The starting design is a 114-residue nanobody that rests its CDR2 and neighbouring framework against a largely helical patch of phosphoribosylamine--glycine ligase from Tepidicaulis.

Target sequence, possibly one domain of the enzyme: MKQFRFYEVEINEIEPRIISLDYGNYLVTADIVRSLLLKIKKDWPGQKVALLSAAEAISNLDKVAYVLEELKASEFICAGGILVRNRLQADIAQAFVKIQVAGAYAQKIFVDKEEALVWLRERLGD

Starting design: QVQLQESGGGLVQAGGSLRLSCAASGSITDINYYGWYRQAPGKQREFVAISYNNIRVSAGSVKGRFTISRDNAKNTVYLQMNSLEPEDTAVYYCNVDLKRGQYWGQGTQVTVSA

Folding the sequences together gives this model.
Amino acid sequence: MKQFRFYEVEINEIEPRIISLDYGNYLVTADIVRSLLLKIKKDWPGQKVALLSAAEAISNLDKVAYVLEELKASEFICAGGILVRNRLQADIAQAFVKIQVAGAYAQKIFVDKEEALVWLRERLGD
Amino acid sequence: QVQLQESGGGLVQAGGSLRLSCAASGSITDINYYGWYRQAPGKQREFVAISYNNIRVSAGSVKGRFTISRDNAKNTVYLQMNSLEPEDTAVYYCNVDLKRGQYWGQGTQVTVSA
């Protein structure tokens, strides 16, 4: 399983076709997200993957959300789980999901990592 | 089932203003989400402005010109649209989440002439 760091983001394939993106304390920006998604597309060619993301801060929700449409992310990502630790993070994550209408893959917010993994496995098909 | 009815669309000259209304058939006092979306001819539907638990986000193309609000006593949500541009021409839809599910209006046409 692949594990590496890109733009100080830890990228781990924690299960087959489930990729963990841990932004740590870095501010998530549109440029970082664009670069990470392009690297994921390059490193898992010809297959759809699921993402499990965690972040402390995100700038310009609309610009970050637009990157998914810009890159047609639903062509190489089948689902995304967003891990949140408190109500503010949950509200921001839900707003992020709500501003995405077309071209986006299915996304869901979780507090519990194991619940997120169950959901992502279902989305990867069976 | 809650029904949503948009109104207030129409033809307006560039630089003008419109106020869209979205009247709900039931109480909206306990909602945590409401928003406005639009779809221009030949394009995909896009968000315009949303409110989720006091987090408010507007699309970059309308930032500073459009304001979202609600009136619980009238069970209505609003979109105030100022400094309208021809690029704002679209069908506008309201969307509200209630405990029982998500609800969409039928849409109202806004046409902005040069």

Every structure and binding outcome here comes from computation rather than experiment. Numbering is sequential along each chain, not by an antibody scheme, and residues belong to the binder unless labelled as the target's.

Phe47, Ile50 and Val57 cover a hydrophobic patch formed by target Leu61, Ala95 and Ile99, while Tyr52, Asn53 and Ile55 gather around target Asp91. Target Lys98 lies against Tyr33, forms a salt bridge with Asp97 and hydrogen-bonds through its backbone to Tyr37. Tyr37, Gln44 and Arg45 meet the target's loop at Val101 and Ala102, and the Gly60 backbone hydrogen-bonds to target Asp62.

## Positions 50 and 52

The first variant changes Ile50 to Leu and Tyr52 to Ile. Ile50 touches target Ala95 and Ile99, and Tyr52 touches target Asp91 and Gln94. Our model suggests that the pair enhances recognition, and it becomes the running best. Leu50 retains only target Ala95, which Ile52 adds to the tyrosine's contacts. Aliphatic side chains may fit well around this alanine, though neither edit is isolated.

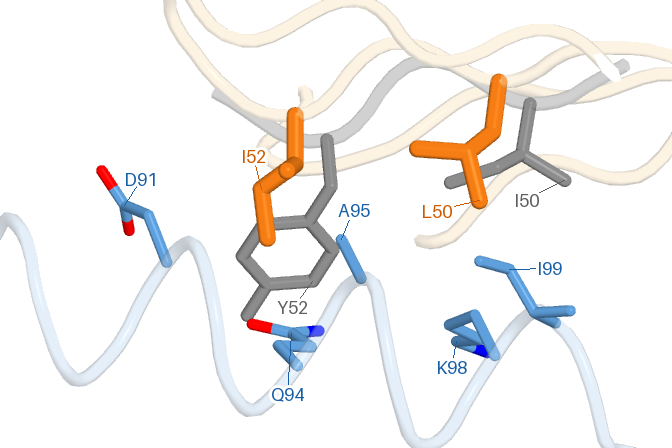
Ile50 to Leu and Tyr52 to Ile, with old side chains gray, new ones orange, and target residues including Asp91, Ala95 and Ile99 blue. Only one of the repeated predictions is pictured each time, with dashes for its possible hydrogen bonds; a bond that most other predictions lack is treated as absent in the text.

## Position 52

Ile52 to Gln replaces the side chain lying against target Asp91, Gln94 and Ala95. If it is introduced, binding is predicted to weaken sharply. No reliable pose emerges, possibly because a polar amide packs poorly against this helix.

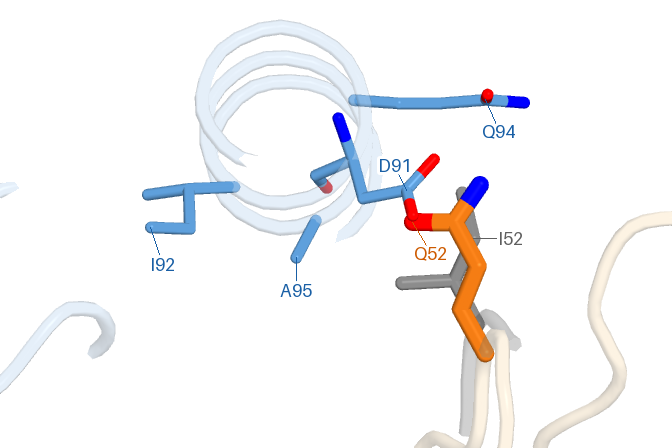
Ile52 to Gln, overlaid on the earlier pose beside target Asp91, Gln94 and Ala95.

## Positions 52, 53 and 58

Ile52 to Val shortens the same side chain, Asn53 to Phe removes a hydrogen bond to target Asp91, and Ser58 to Trp enlarges a residue grazing target Asp62. In the model, this variant looks like a much worse binder than the running best. It cannot be placed confidently, and crowding by the new rings is one possible cause.

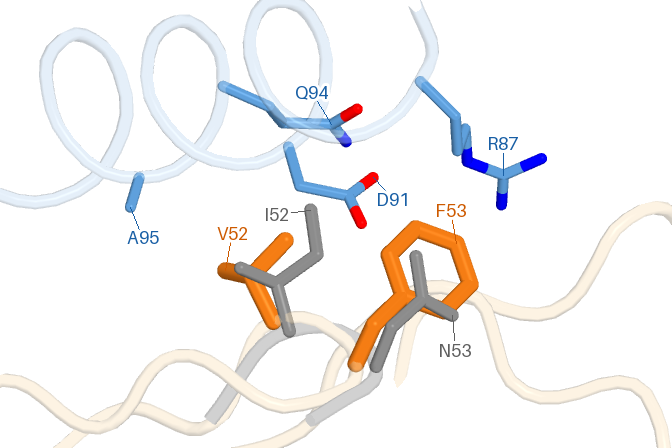
Ile52 to Val and Asn53 to Phe near target Arg87, Asp91 and Gln94.

## Position 53

Asn53 to Gly removes the side chain hydrogen-bonded to target Asp91. Predicted affinity is improved, and the edit is kept. Gly53 only brushes that aspartate, while Asn32 gains a hydrogen bond to target Gln94. Glycine may let the loop settle with less strain.

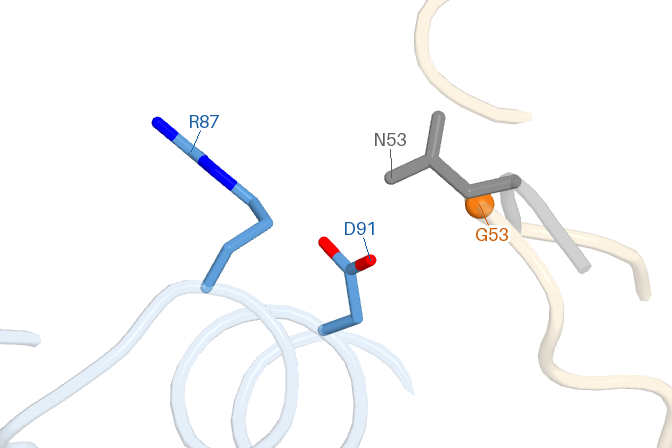
Asn53 to Gly beside target Arg87 and Asp91.

## Positions 52 and 97

Ile52 to Lys alters the contact with target Asp91 and Gln94, and Asp97 to Asn neutralises the partner of target Lys98. Relative to the running best, computed affinity decreases steeply, leaving no dependable pose. Either lost nonpolar packing or the lost salt bridge could be responsible.

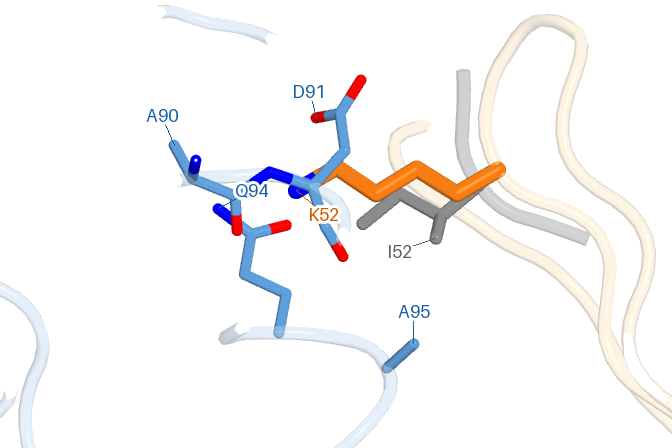
Ile52 to Lys, overlaid on the earlier pose near target Asp91 and Gln94.

## Position 58

Ser58 to Met lengthens a residue that skims target Asp62. The edit brings no real shift in predicted binding and is not kept. Met58 finds no lasting partner, which may explain the indifference. Elsewhere, Asn32 switches its hydrogen bond from target Gln94 to target Asp91, Gln102 gains one to target Lys98, and Arg45 leaves target Val101.

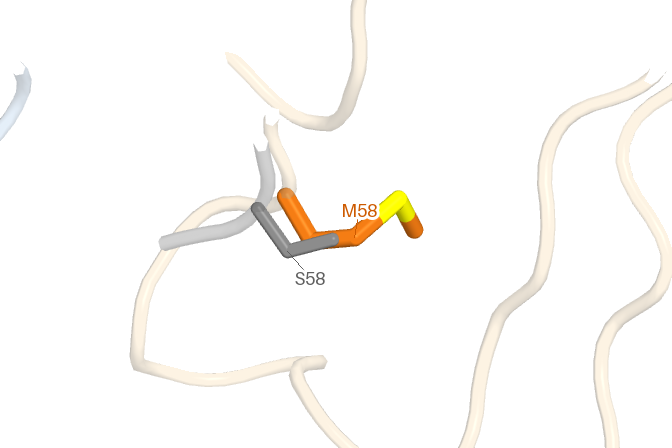
Ser58 to Met, with no target residue near enough to draw.

## Positions 53 and 57

Gly53 to Ile and Val57 to Asp alter light contacts, the first with target Asp91 and the second with target Leu61, Asp62 and Ile99. Our model suggests that they severely hinder recognition. No pose is trustworthy, but a carboxylate probably suits neither the hydrophobic patch nor its acidic neighbour, and isoleucine may strain the loop.

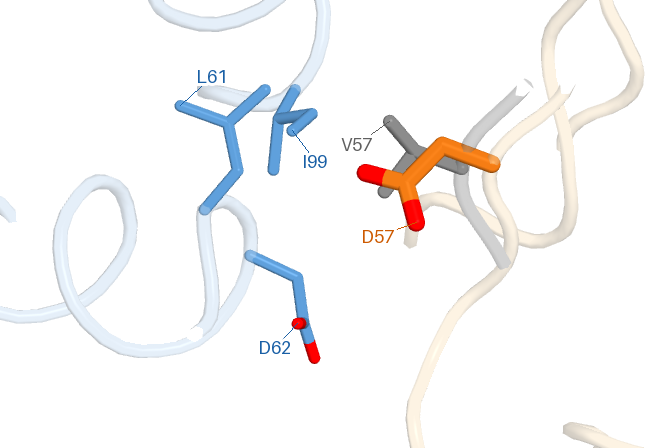
Val57 to Asp, overlaid on the earlier pose near target Leu61, Asp62 and Ile99.

## Positions 50 and 58

Leu50 to Gln replaces a contact with target Ala95, and Ser58 to Asp changes a residue bordering target Asp62. If both are introduced, binding is expected to weaken greatly. The binder finds no settled position, perhaps because a polar group meets a nonpolar surface or like charges approach.

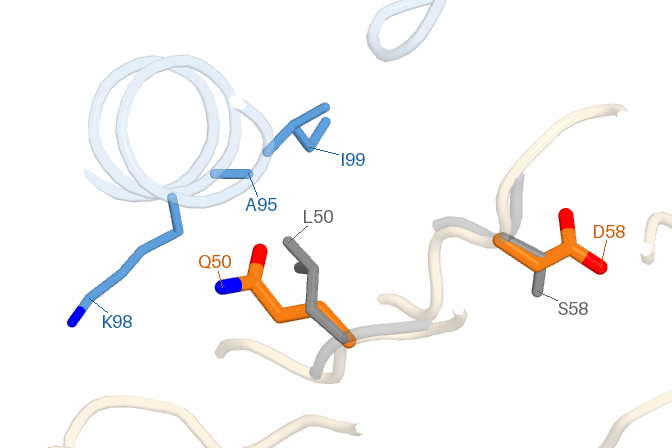
Leu50 to Gln and Ser58 to Asp, overlaid on the earlier pose with target Ala95, Lys98 and Ile99.

## Position 99

Lys99 to Ser changes a CDR3 residue with no persistent target contact. The modelled variant looks neither better nor worse than the running best, which stands. Serine is equally uninvolved, and Asn32 loses its hydrogen bond to target Gln94 at no evident cost.

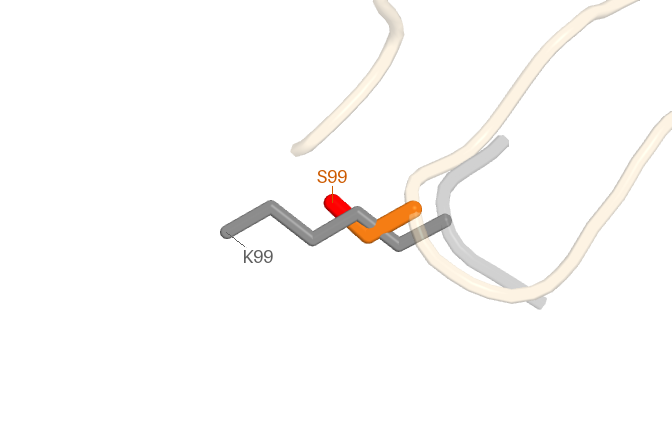
Lys99 to Ser, with no target residue within drawing range.

## Position 97

Asp97 to Glu lengthens the acid paired with target Lys98. Predicted affinity is essentially unaltered, so aspartate stays. Glu97 keeps the salt bridge and hydrogen-bonds to target Gln94, while Gln102 bonds to target Lys98. Charge seems to matter more than reach.

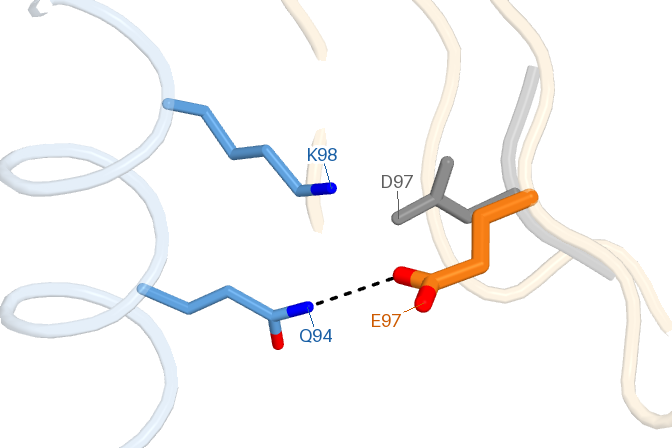
Asp97 to Glu beside target Gln94 and Lys98.

## Position 95

Asn95 to Tyr enlarges a residue in faint contact with target Lys98. Computed affinity falls far below that of the running best. No credible pose remains, plausibly because the ring crowds the space the lysine occupies.

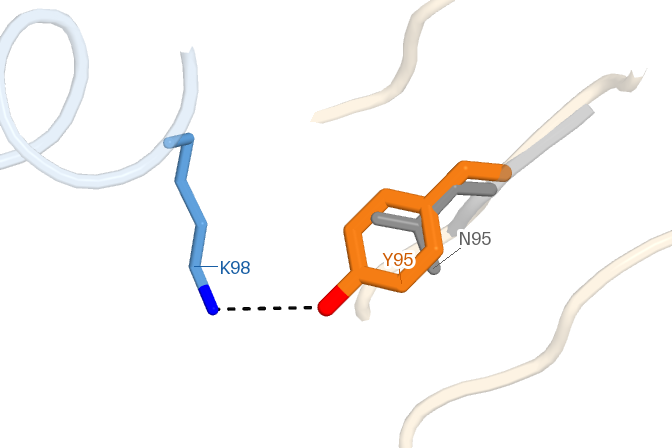
Asn95 to Tyr beside target Lys98.

## Positions 50 and 52 revisited

Leu50 to Ile and Ile52 to Met change the residues lying on target Ala95 and on target Asp91 and Gln94, respectively. The result is a large decline in predicted binding, with the pose uncertain. Both replacements are hydrophobic, so shape probably matters too.

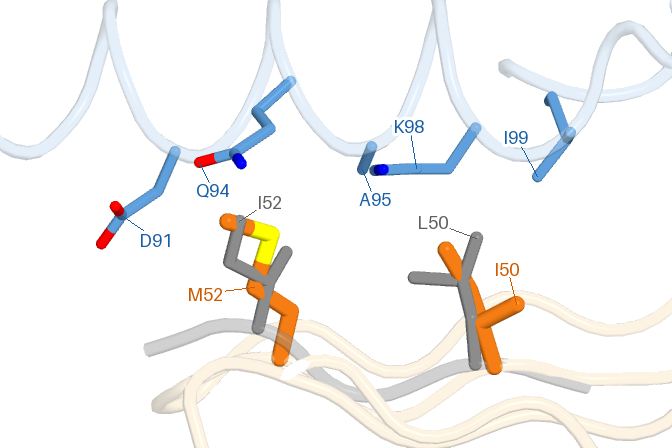
Leu50 to Ile and Ile52 to Met near target Asp91, Gln94, Ala95 and Ile99.

## Positions 30, 33 and 101

This variant combines Asp30 to Asn, Tyr33 to Phe and Gly101 to Asp. Only Tyr33 has a steady partner, target Lys98. Our model suggests that the edits enhance recognition, and all three are carried forward. Phe33 still lies against the lysine, Gln102 gains a hydrogen bond to it, and Asn30 and Asp101 make no lasting contact. That bond also appears in neutral variants, so the contacts do not explain the gain.

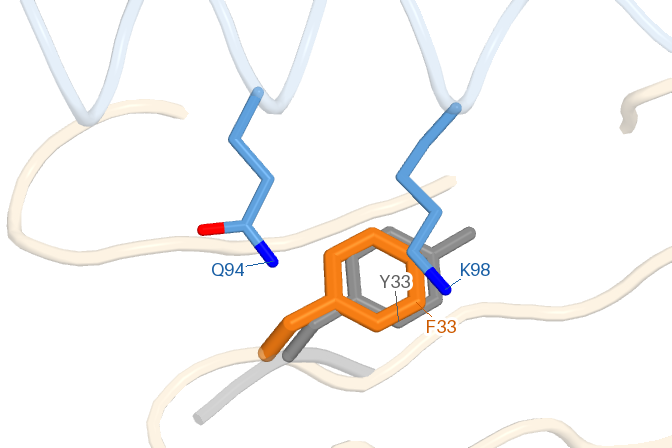
Tyr33 to Phe beside target Gln94 and Lys98.

## Positions 57 and 95

Val57 to Ile enlarges a residue now resting on target Asp62 and Ile99, and Asn95 to Phe replaces one now hydrogen-bonded to target Lys98. If both are made, predicted binding weakens drastically, with no clear pose. This echoes the tyrosine at position 95, although Ile57 may contribute.

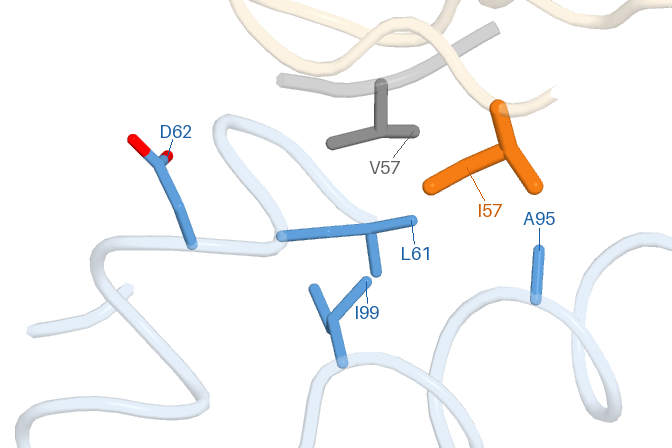
Val57 to Ile near target Leu61, Asp62 and Ile99.

## Positions 50, 52 and 55

Leu50 to Thr, Ile52 to Tyr and Ile55 to Leu rework side chains that together cover target Asp91, Ile92, Gln94, Ala95 and Ile99. The variant looks like a far poorer binder in the model and lacks a convincing pose. Packing along the helix is presumably disrupted, but no single edit can be blamed.

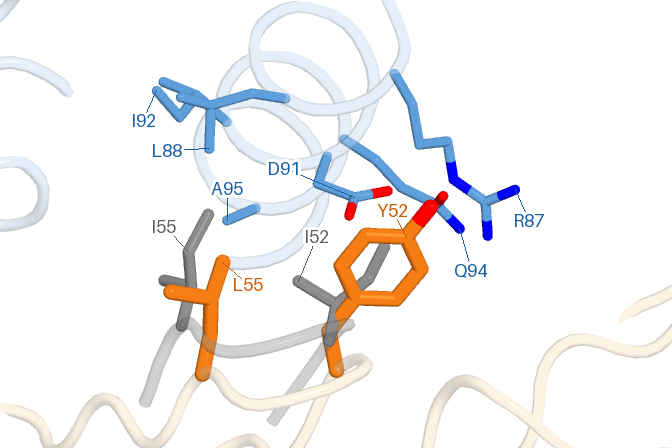
Ile52 to Tyr and Ile55 to Leu, overlaid on the earlier pose near target Asp91, Ile92 and Gln94.

## Positions 33 and 59

Phe33 to Leu removes the ring against target Lys98, and Ala59 to Asn enlarges a residue just reaching target Asp62. Predicted affinity is severely compromised, and the pose is unresolved. The lysine may need a flat aromatic neighbour, or Asn59 may be too large.

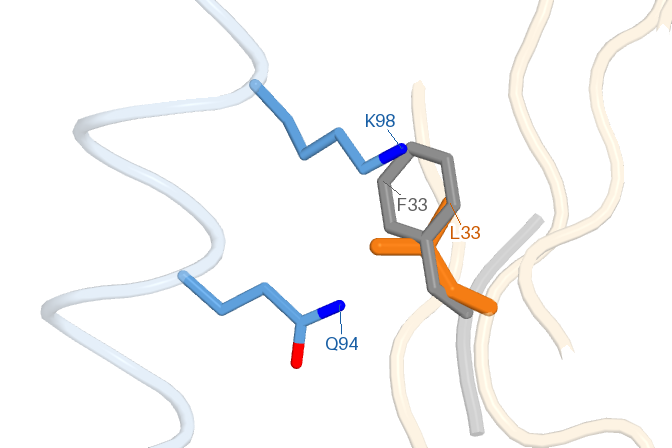
Phe33 to Leu, overlaid on the earlier pose beside target Gln94 and Lys98.

## Positions 33, 50 and 52

Phe33 to Tyr and Leu50 to Ile restore starting residues facing target Lys98, Ala95 and Ile99, while Ile52 to Lys alters the contact with target Asp91 and Gln94. Computed affinity decreases greatly against the running best, and no reliable pose results. Lys52 is the likeliest cause, since both restored residues occur in designs that hold a pose.

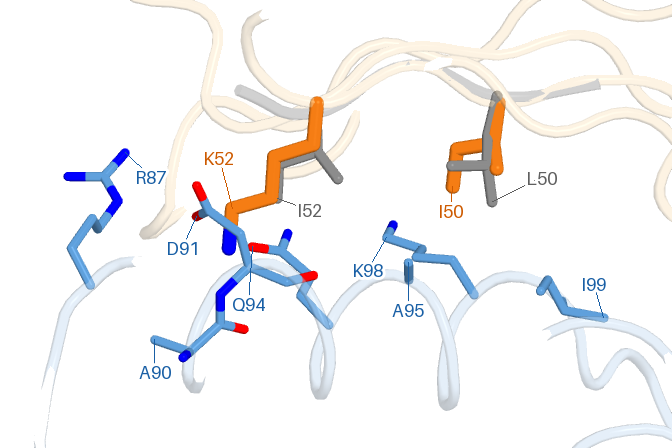
Leu50 to Ile and Ile52 to Lys, overlaid on the earlier pose near target Asp91, Ala95 and Ile99.

## Position 102

Gln102 to Gly removes a side chain hydrogen-bonded to target Lys98. The edit yields an improvement in predicted binding and is kept. Gly102 has no stable target contact, and Asn32 loses its bond to target Gln94. The contacts do not account for the gain, though CDR3 may sit more easily with glycine.

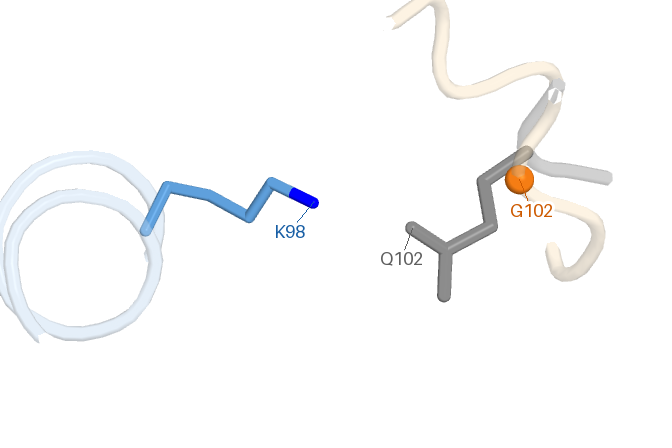
Gln102 to Gly near target Lys98.

## The resulting design

The overall best carries Asp30 to Asn, Tyr33 to Phe, Ile50 to Leu, Tyr52 to Ile, Asn53 to Gly, Gly101 to Asp and Gln102 to Gly. It is predicted to bind far better than the start, with moderate confidence in its interface.

Final design: QVQLQESGGGLVQAGGSLRLSCAASGSITNINFYGWYRQAPGKQREFVALSIGNIRVSAGSVKGRFTISRDNAKNTVYLQMNSLEPEDTAVYYCNVDLKRDGYWGQGTQVTVSA

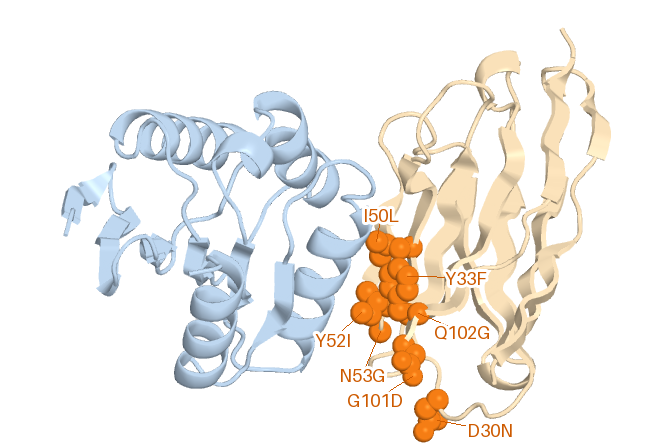
The final complex, with the target pale blue, the binder pale orange and side chains that differ from the start as orange spheres.

The predictions favor closely fitted aliphatic side chains along the target helix: Leu50 on target Ala95 and Ile99, and Ile52 and Ile55 around target Asp91. At target Lys98, they favor an aromatic ring at binder position 33, a small polar residue at 95 and an acid at 97. Tyr37, Arg45, Phe47 and the Gly60 backbone supply framework contacts, and Asn32 hydrogen-bonds to target Arg87. Glycine is preferred at binder positions 53 and 102, even at the cost of hydrogen bonds.

The clearest things to avoid are glutamine at 52 and tyrosine at 95, each predicted to be very damaging alone. Combined edits also argue, less directly, against lysine at 52, polar residues at 50, bulk at 53, phenylalanine at 95 and acids near target Asp62.